Mutating an antibody Fv against fumarate hydratase

The starting design is an antibody Fv modelled against a mostly helical site on fumarate hydratase from Enterobacterales, possibly a single domain of the enzyme. All structures and binding effects described here are calculated, and none is measured.

Target: MDTDDQRREQVDQEVGCAVRRLIEENKAIDRDHLVAMLQLIQRDEAGTPREAALAAAAQLVALGK

Starting design: VH: QVQLVQSGAEVKKPGSSVKVSCKASGGTFGFYLIGWVRQAPGQGLEWMGVIAPSYDVTDYPQRFQGRVTITADESTATAYMELRSLRSDDTAVYYCARLDIDFDTNTQSAYWGQGTLVTVSS VL: DIQMTQSPSSLSASVGDRVTITCRASDMIYRFLNWYQHKPGEAPKLLIYSADTLHTGVPSRFSGSGSGTDFTLTINNLQPEDFATYYCQQDYDYPSSFGGGTKVEIK

Predicted starting complex, target first:
């Protein structure tokens, strides 16, 4: 598995994590809730290895419709 | 450090199309976007659209929908913006911009091409 | 689509001054707000991303603040090289959009 595949997997995992968090909080699963959740987790993870993947996940979901 | 080099200036007639290239040298592994921005004389910056090359996802403003196509070829590290049905008010400097998210440093970087002047006149 | 309203459209200031530029989004953009500096004949230069994070190499006299819909760029101790046009940009709700710009001129 090359580095690009690993980075894509990290991004996909963070999207999945945010979806799980919305479910646990009984919130709607839509673009706006998902972006907000990813940004919230990103702030909690500032300075950790997850920060960049969370930022990328938020940008990717923001491009969605 | 990433450098973006754009294709040269073009003079076009109304009704024609233009395709501007943007070649990157260098780059980081991770997430990146290629956006296109233009500035007409005496005007501010105007967003034209974006591609996320690794995901093959594009987005365009409604005013350009149907007239603009943004593509990327990762094997040559080159992005393209094609604007069709040119009008005189499409005269502008066109920029490509690359936003990199670096997974190793947890930083974001923006790189801009030098700009491509497109003049549309009869 | 999200419109960005920037104020003032222009301002005059002296070297050493503190200037403040504001940007308001027409809807929630959380912290997806970038600030750019643009000088004639040059490409735009990223100053701040994510509302308050200083881009690498940007002097610390630049700072950003805000979240939600209201954002501020502050330039302390204005220097001769800071006379330029400044733009805010949202990248939360695509298509992205820029504010109208703020031209900072020497008094």
């Amino acid at each position: 598995m090359d580095t690009d595949d690993q980075r894509r997997e990290q991004v996909d995992q963070e999207v999945g994590c945010a979806v799980r968090r919305l479910i646990e909080e009984n919130k709607a699963i839509d673009r706006d809730h998902l972006v907000a959740m990813l940004q919230l987790i990103q702030r909690d993870e500032a300075g950790t290895p997850r920060e960049a993947a969370l930022a990328a996940a938020a940008q990717l979901v923001a491009l969605g419709k | 450090q990433v450098q973006l080099v754009q294709s040269g200036a073009e003079v076009k007639k109304p009704g024609s199309s233009v395709k501007v290239s943007c070649k990157a040298s260098g780059g980081t592994f991770g997430f990146y976007l290629i956006g296109w921005v233009r500035q007409a004389p005496g005007q501010g910056l105007e967003w034209m659209g974006v591609i996320a090359p690794s995901y093959d996802v594009t987005d365009y403003p409604q005013r350009f929908q149907g007239r603009v196509t943004i593509t990327a070829d990762e094997s040559t590290a080159t992005a393209y913006m094609e604007l069709r049905s040119l009008r005189s008010d499409d005269t502008a400097v066109y920029y490509c911009a690359r936003l990199d998210i670096d997974f190793d440093t947890n930083t974001q970087s923006a790189y801009w091409g030098q700009g491509t002047l497109v003049t549309v006149s009869s | 689509d999200i419109q960005m309203t920037q104020s003032p459209s222009s301002l005059s200031a002296s070297v050493g001054d503190r200037v403040t530029i504001t940007c308001r989004a027409s809807d929630m953009i959380y912290r997806f707000l970038n600030w750019y500096q643009h000088k004639p004949g040059e490409a735009p230069k990223l100053l701040i991303y994510s509302a308050d994070t200083l881009h690498t190499g940007v002097p610390s006299r630049f700072s950003g603040s805000g979240s939600g819909t209201d954002f501020t760029l502050t330039i302390n101790n204005l220097q001769p090289e800071d006379f330029a046009t400044y733009y805010c940009q949202q990248d939360y709700d695509y298509p992205s959009s820029f504010g109208g710009g703020t031209k900072v001129e020497i008094k």

Numbering is sequential along each chain. In CDR-H3, heavy I101 and F103 cover target A52 and A56, with F103 extending to target R7, Q10 and V11. Heavy F31 and Y55 meet target L60. Light F32 and Y92 rest on target V35, and light Y94 hydrogen-bonds to target Q59. Heavy D59, heavy D104 and light D93 form salt bridges with target K65, R7 and R31, respectively. This design is the first baseline, and each step mutates the best design so far.

Step 1. What does heavy D59Q + heavy F103Y + light Y94F do? Prediction: It ranks far worse. No reliable pose emerges, so explanations are tentative. Heavy D59 loses the charge that paired with target K65, light Y94 loses its hydroxyl, and heavy 103 acquires a hydroxyl that may not suit the small target alanines beneath it.

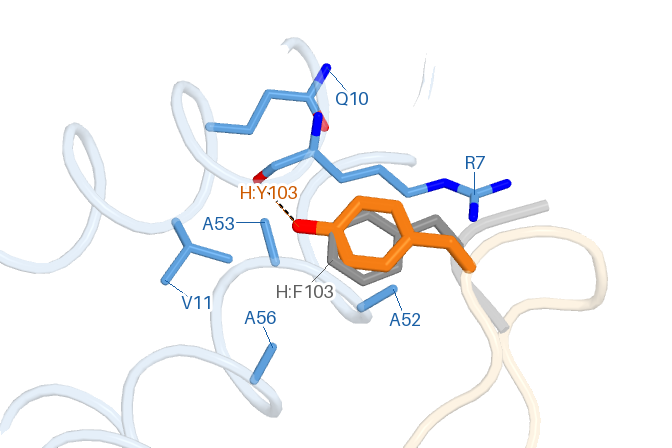
Heavy F103Y near target R7, V11, A52 and A56, with the old side chain gray, the new one orange and target residues blue. Each close-up shows one of several predicted models, with close polar atoms joined by dashes; the discussion ignores those that don't recur across predictions.

Step 2. How does heavy G30S + heavy A52D + heavy A110Y fare? Prediction: The calculation disfavors it. Heavy S30 gains a hydrogen bond to target R7, while heavy 110 stays off the target. Heavy D52 puts a charge near hydrophobic target L60 and L63, which may outweigh that gain.

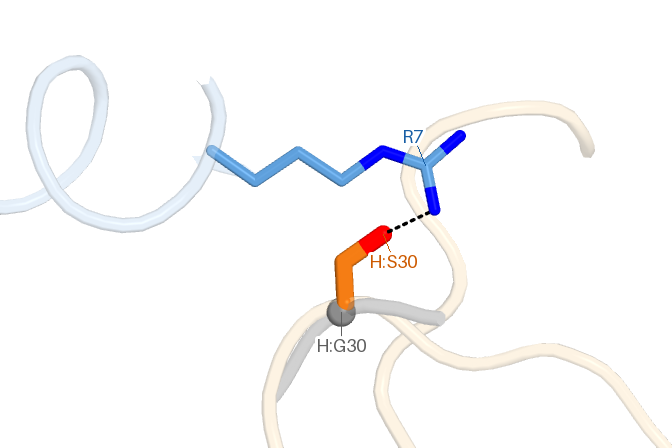
Heavy G30S beside target R7.

Step 3. What follows from heavy F31K + heavy Y55R + light Y94F? Prediction: Binding is expected to be greatly impaired, and the complex cannot be placed with confidence. Both heavy-chain rings had covered target L60. Positive charges probably suit that leucine poorly, and heavy R55 could also repel target R8.

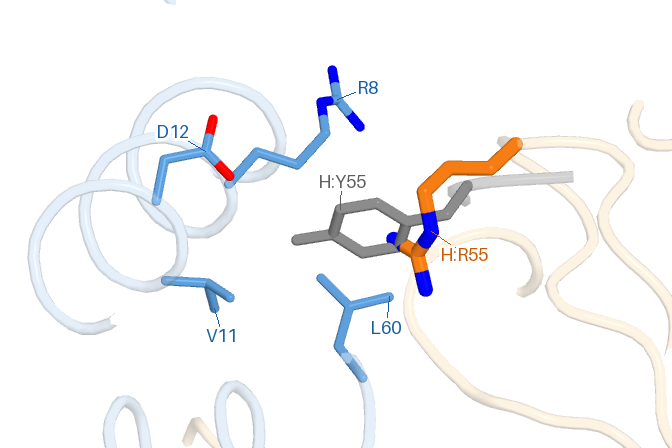
Heavy Y55R, laid onto the earlier design's pose, near target R8, V11, D12 and L60.

Step 4. Where does heavy S54R + heavy F103N + heavy N106D rank? Prediction: Far worse than the baseline, with no dependable pose. Heavy F103 gives up its broad ring. Heavy N106 had hydrogen-bonded to the backbone of target T48 and A52, which aspartate cannot do as a donor. Like charges may also meet: heavy D106 with target E51, and heavy R54 with target R8.

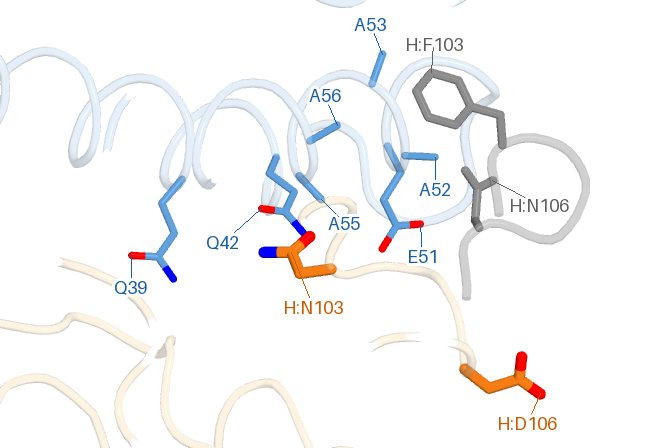
Heavy F103N + heavy N106D, laid onto the earlier design's pose, near target E51, A52, A53 and A56.

Step 5. What about heavy F31H + heavy I101V + light R31G? Prediction: This set ranks worse. Heavy 31 leaves target A56, Q59 and L60 for R7, R8 and V11, perhaps sacrificing useful hydrophobic cover. Heavy V101 keeps the same alanine partners, and light 31 loses only a glancing contact with target Q39.

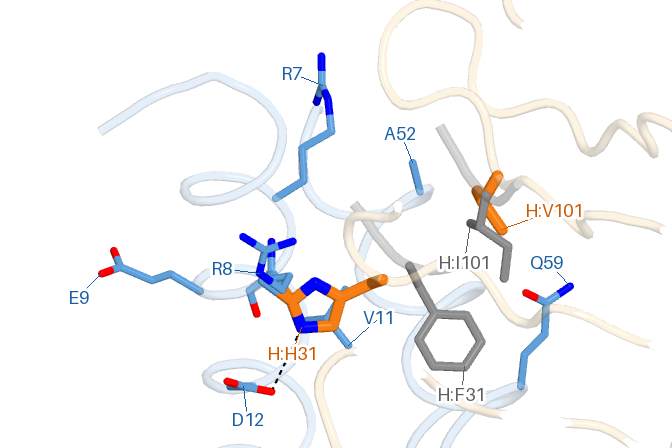
Heavy F31H + heavy I101V near target R7, R8, V11 and A52, with the old binder laid onto the new pose.

Step 6. How is heavy I101F + heavy F103G + light R31H judged? Prediction: It is strongly disfavored by the calculation. Without a trustworthy pose, the cause is uncertain. Glycine removes the heavy F103 ring and may loosen CDR-H3, while a ring at heavy 101 could crowd target A52, A55 and A56.

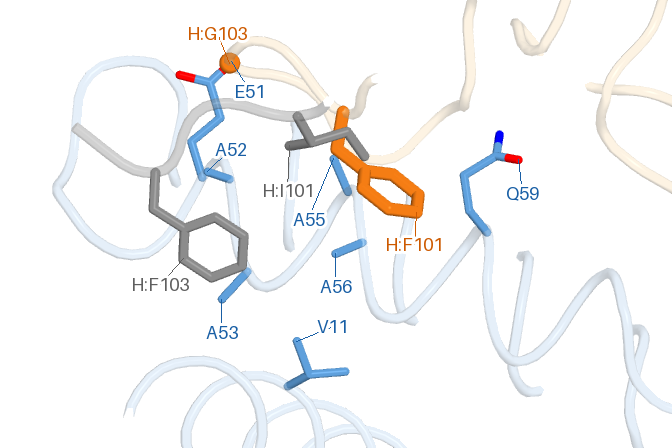
Heavy I101F + heavy F103G, laid onto the earlier design's pose, near target V11, A52, A55 and A56.

Step 7. What does heavy F29S + heavy A52Q + heavy V57L + heavy T107K do? Prediction: It ranks better and becomes the baseline. In CDR-H2, the longer heavy Q52 and L57 now lie against target L63, which their predecessors only grazed, a plausible source of the gain. Heavy N106 adds a hydrogen bond to target E51. Heavy 29 gives up target T3, and heavy K107 makes no lasting contact.

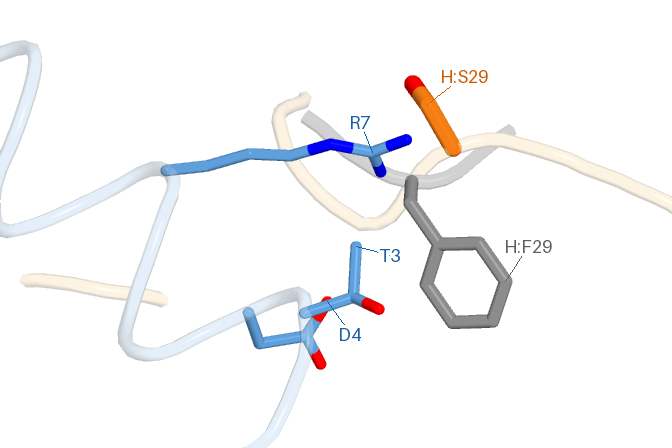
Heavy F29S near target T3, D4 and R7.

Step 8. How does heavy F31L + heavy I101L + light F32L compare? Prediction: It is predicted to impair binding. Heavy 31 keeps target V11 but loses A56, and light 32 keeps Q39 but loses V35, A58 and A62. Heavy L101 retains its partners. Leucine seems to cover less than the rings did, although it is also hydrophobic.

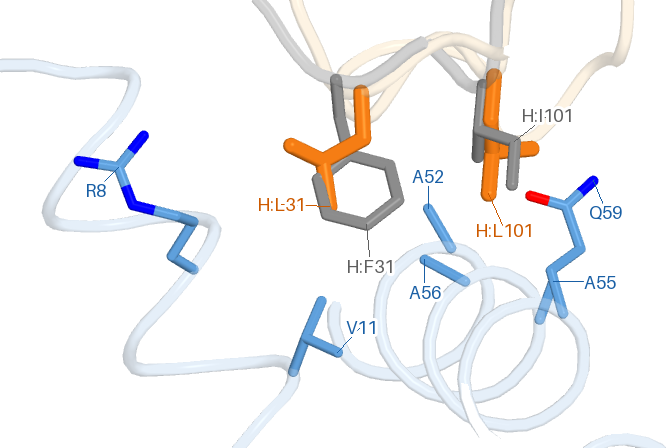
Heavy I101L + heavy F31L near target V11, A52, A55 and A56.

Step 9. What comes of heavy L33W + heavy F103G + heavy N106I? Prediction: The variant ranks far worse. Heavy G103 no longer holds any of the patch from target R7 to A56, and heavy I106 cannot make the asparagine's side-chain hydrogen bonds to target T48, E51 and A52. Heavy W33 adds contact with target L60, evidently too little to compensate.

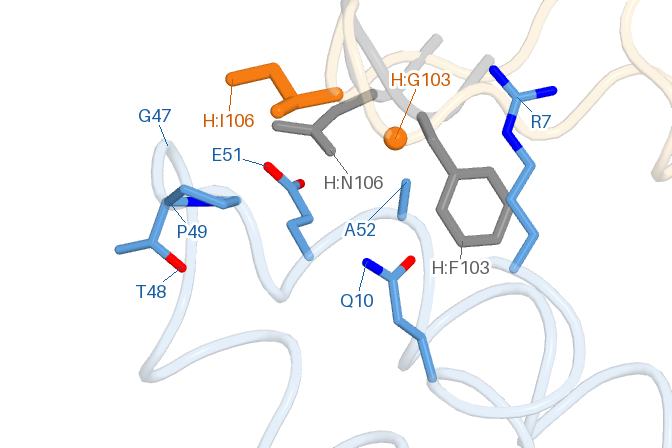
Heavy N106I + heavy F103G near target R7, T48, E51 and A52.

Step 10. How does heavy L33V + heavy I101L + light Y94D fare? Prediction: It is disfavored by the calculation. The shorter heavy V33 falls away from target Q59, while heavy L101 keeps its alanines. Light D94 forms a salt bridge with target K65 but abandons A62 and L63, so the new charge pair may not repay the lost packing.

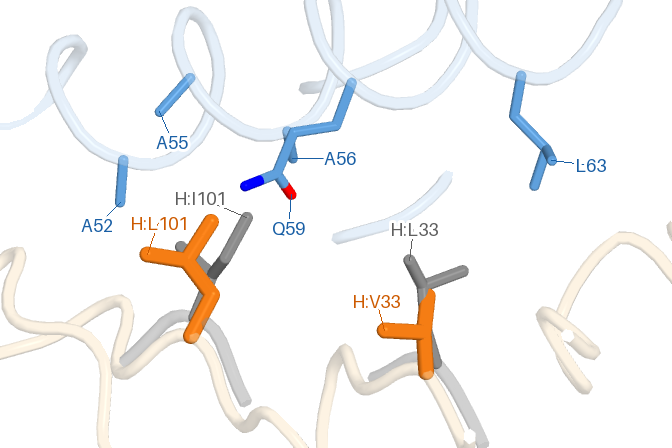
Heavy I101L + heavy L33V near target A52, A55, A56 and Q59.

Step 11. What is the effect of heavy I101Q + heavy Q108R + light Y92H? Prediction: Modelled binding is impaired. Polar heavy Q101 keeps only target A52, and heavy 108 loses its faint touch on A55. Light H92 forfeits the tyrosine's hydrogen bond to target D32 and its packing on R31 and V35. Any of these losses could contribute.

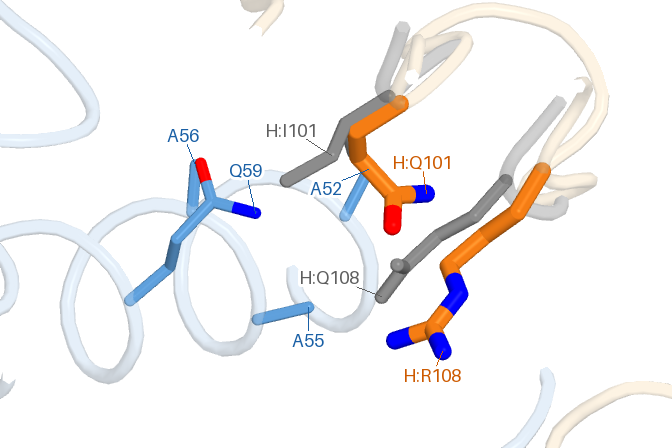
Heavy I101Q + heavy Q108R near target A52, A55, A56 and Q59.

Step 12. Where does heavy I34F + heavy Q108Y + light Y30A rank? Prediction: Better, so all three mutations join the baseline. Heavy Y108 settles onto target A55, whose small side chain plausibly lets a ring approach the helix. Light Y30 had only skimmed the target, and heavy 34 has no stable contact before or after. Heavy F31 also shifts from target V11 to Q59 and L60.

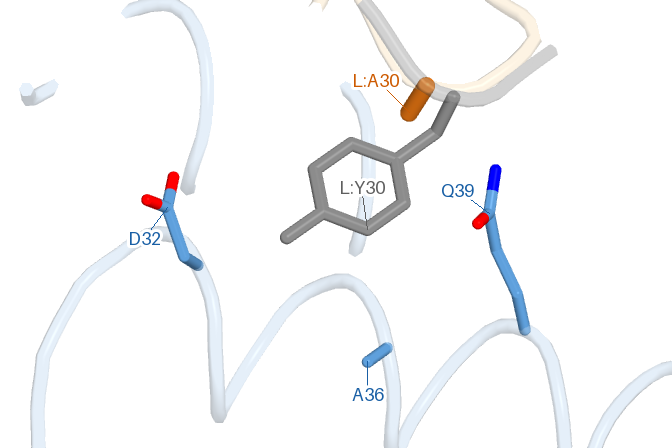
Light Y30A near target D32, A36 and Q39.

Step 13. What about heavy T58I + heavy Y108W + light I29V? Prediction: The calculation favors it, and it becomes the baseline. The larger ring of heavy W108 spans target A55, A56 and Q59, while heavy I101 withdraws from A55 and A56. Heavy S54 gains a hydrogen bond to target R8. The other two mutated positions lie away from the interface, making tryptophan the likeliest contributor, though it is not tested alone.

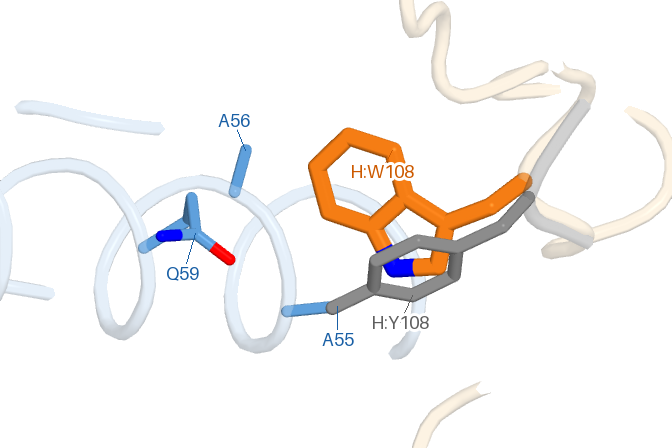
Heavy Y108W beside target A55, A56 and Q59.

Step 14. What does heavy Q52N + heavy L57V + heavy W108Q do? Prediction: It ranks worse. Heavy Q108 just brushes target A55, and the shorter heavy N52 slips off L63, although heavy V57 still reaches it. Heavy I101 returns to target A55 and A56, but apparently cannot make up for these losses.

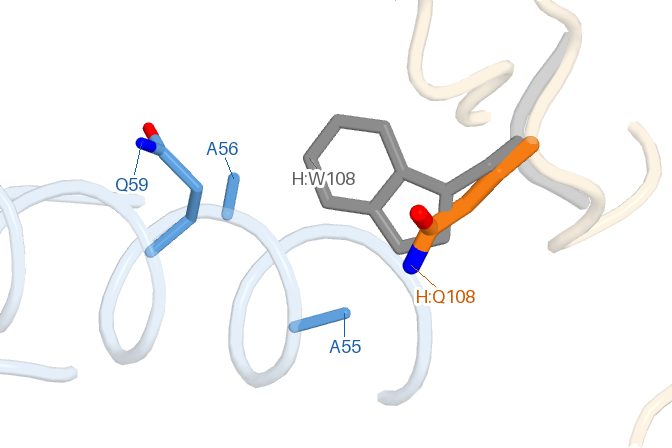
Heavy W108Q beside target A55, A56 and Q59.

Step 15. How does heavy D59W + light Y92F + light Y94M compare? Prediction: It is expected to impair binding severely. Heavy 59 trades its salt bridge with target K65 for packing on L63. Light F92 keeps its packing but loses the hydrogen bond to target D32, and light M94 loses both A62 and the bond to Q59. Hydrophobic contact seems a poor substitute for these polar pairings.

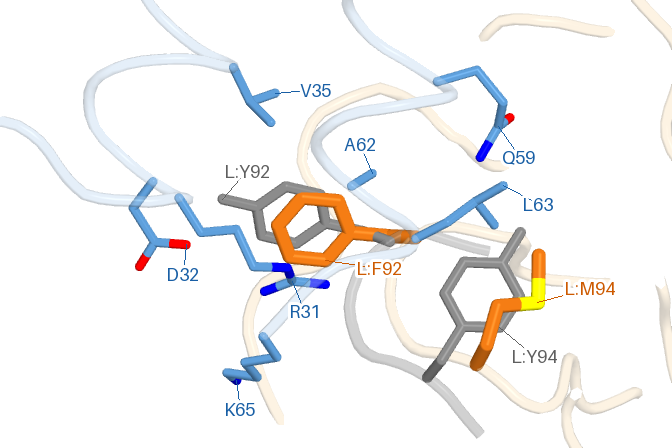
Light Y92F + light Y94M near target D32, V35, Q59 and L63.

The best design comes from step 13 and carries the mutations of steps 7, 12 and 13. It ranks far better than the start, and its interface is predicted with confidence.

Final design: VH: QVQLVQSGAEVKKPGSSVKVSCKASGGTSGFYLFGWVRQAPGQGLEWMGVIQPSYDLIDYPQRFQGRVTITADESTATAYMELRSLRSDDTAVYYCARLDIDFDTNKWSAYWGQGTLVTVSS VL: DIQMTQSPSSLSASVGDRVTITCRASDMVARFLNWYQHKPGEAPKLLIYSADTLHTGVPSRFSGSGSGTDFTLTINNLQPEDFATYYCQQDYDYPSSFGGGTKVEIK

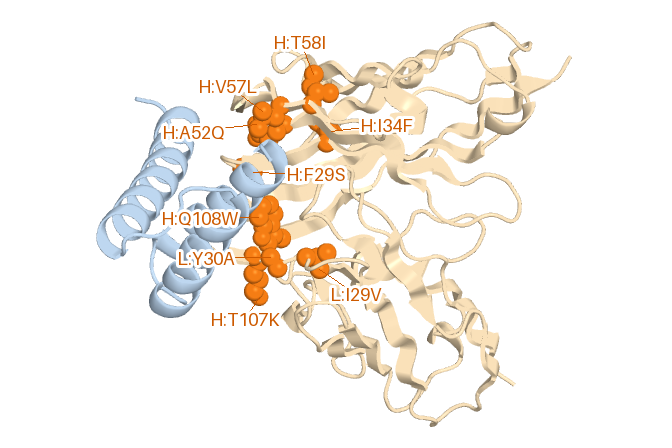
The whole final complex, with the target pale blue, the binder pale orange and side chains that differ from the start as orange spheres.

What does this target want from a binder? Because mutations always come in groups, preferences at single positions are inferences. The predictions favor broad rings over the alanine-rich helix: heavy F103 on target A52 and A53, heavy W108 on A55, A56 and Q59, heavy F31 on A56 and L60, and light F32 on A58 and V35. They also favor keeping heavy I101 on target A52, heavy L33 on Q59 and heavy Y55 on L60, with uncharged side chains at heavy 52 and 57 long enough to reach L63.

Around this packing, the predictions favor matched polar partners: heavy N106 with target E51 and the A52 backbone, heavy D59 with K65, light Y92 with D32, and light Y94 with Q59. They disfavor sets that shrink the central rings, put charges beside target L60, or trade these polar pairings for hydrophobic bulk. Above all they argue against replacing heavy F103, since every variant that does so, even with tyrosine, ranks far worse.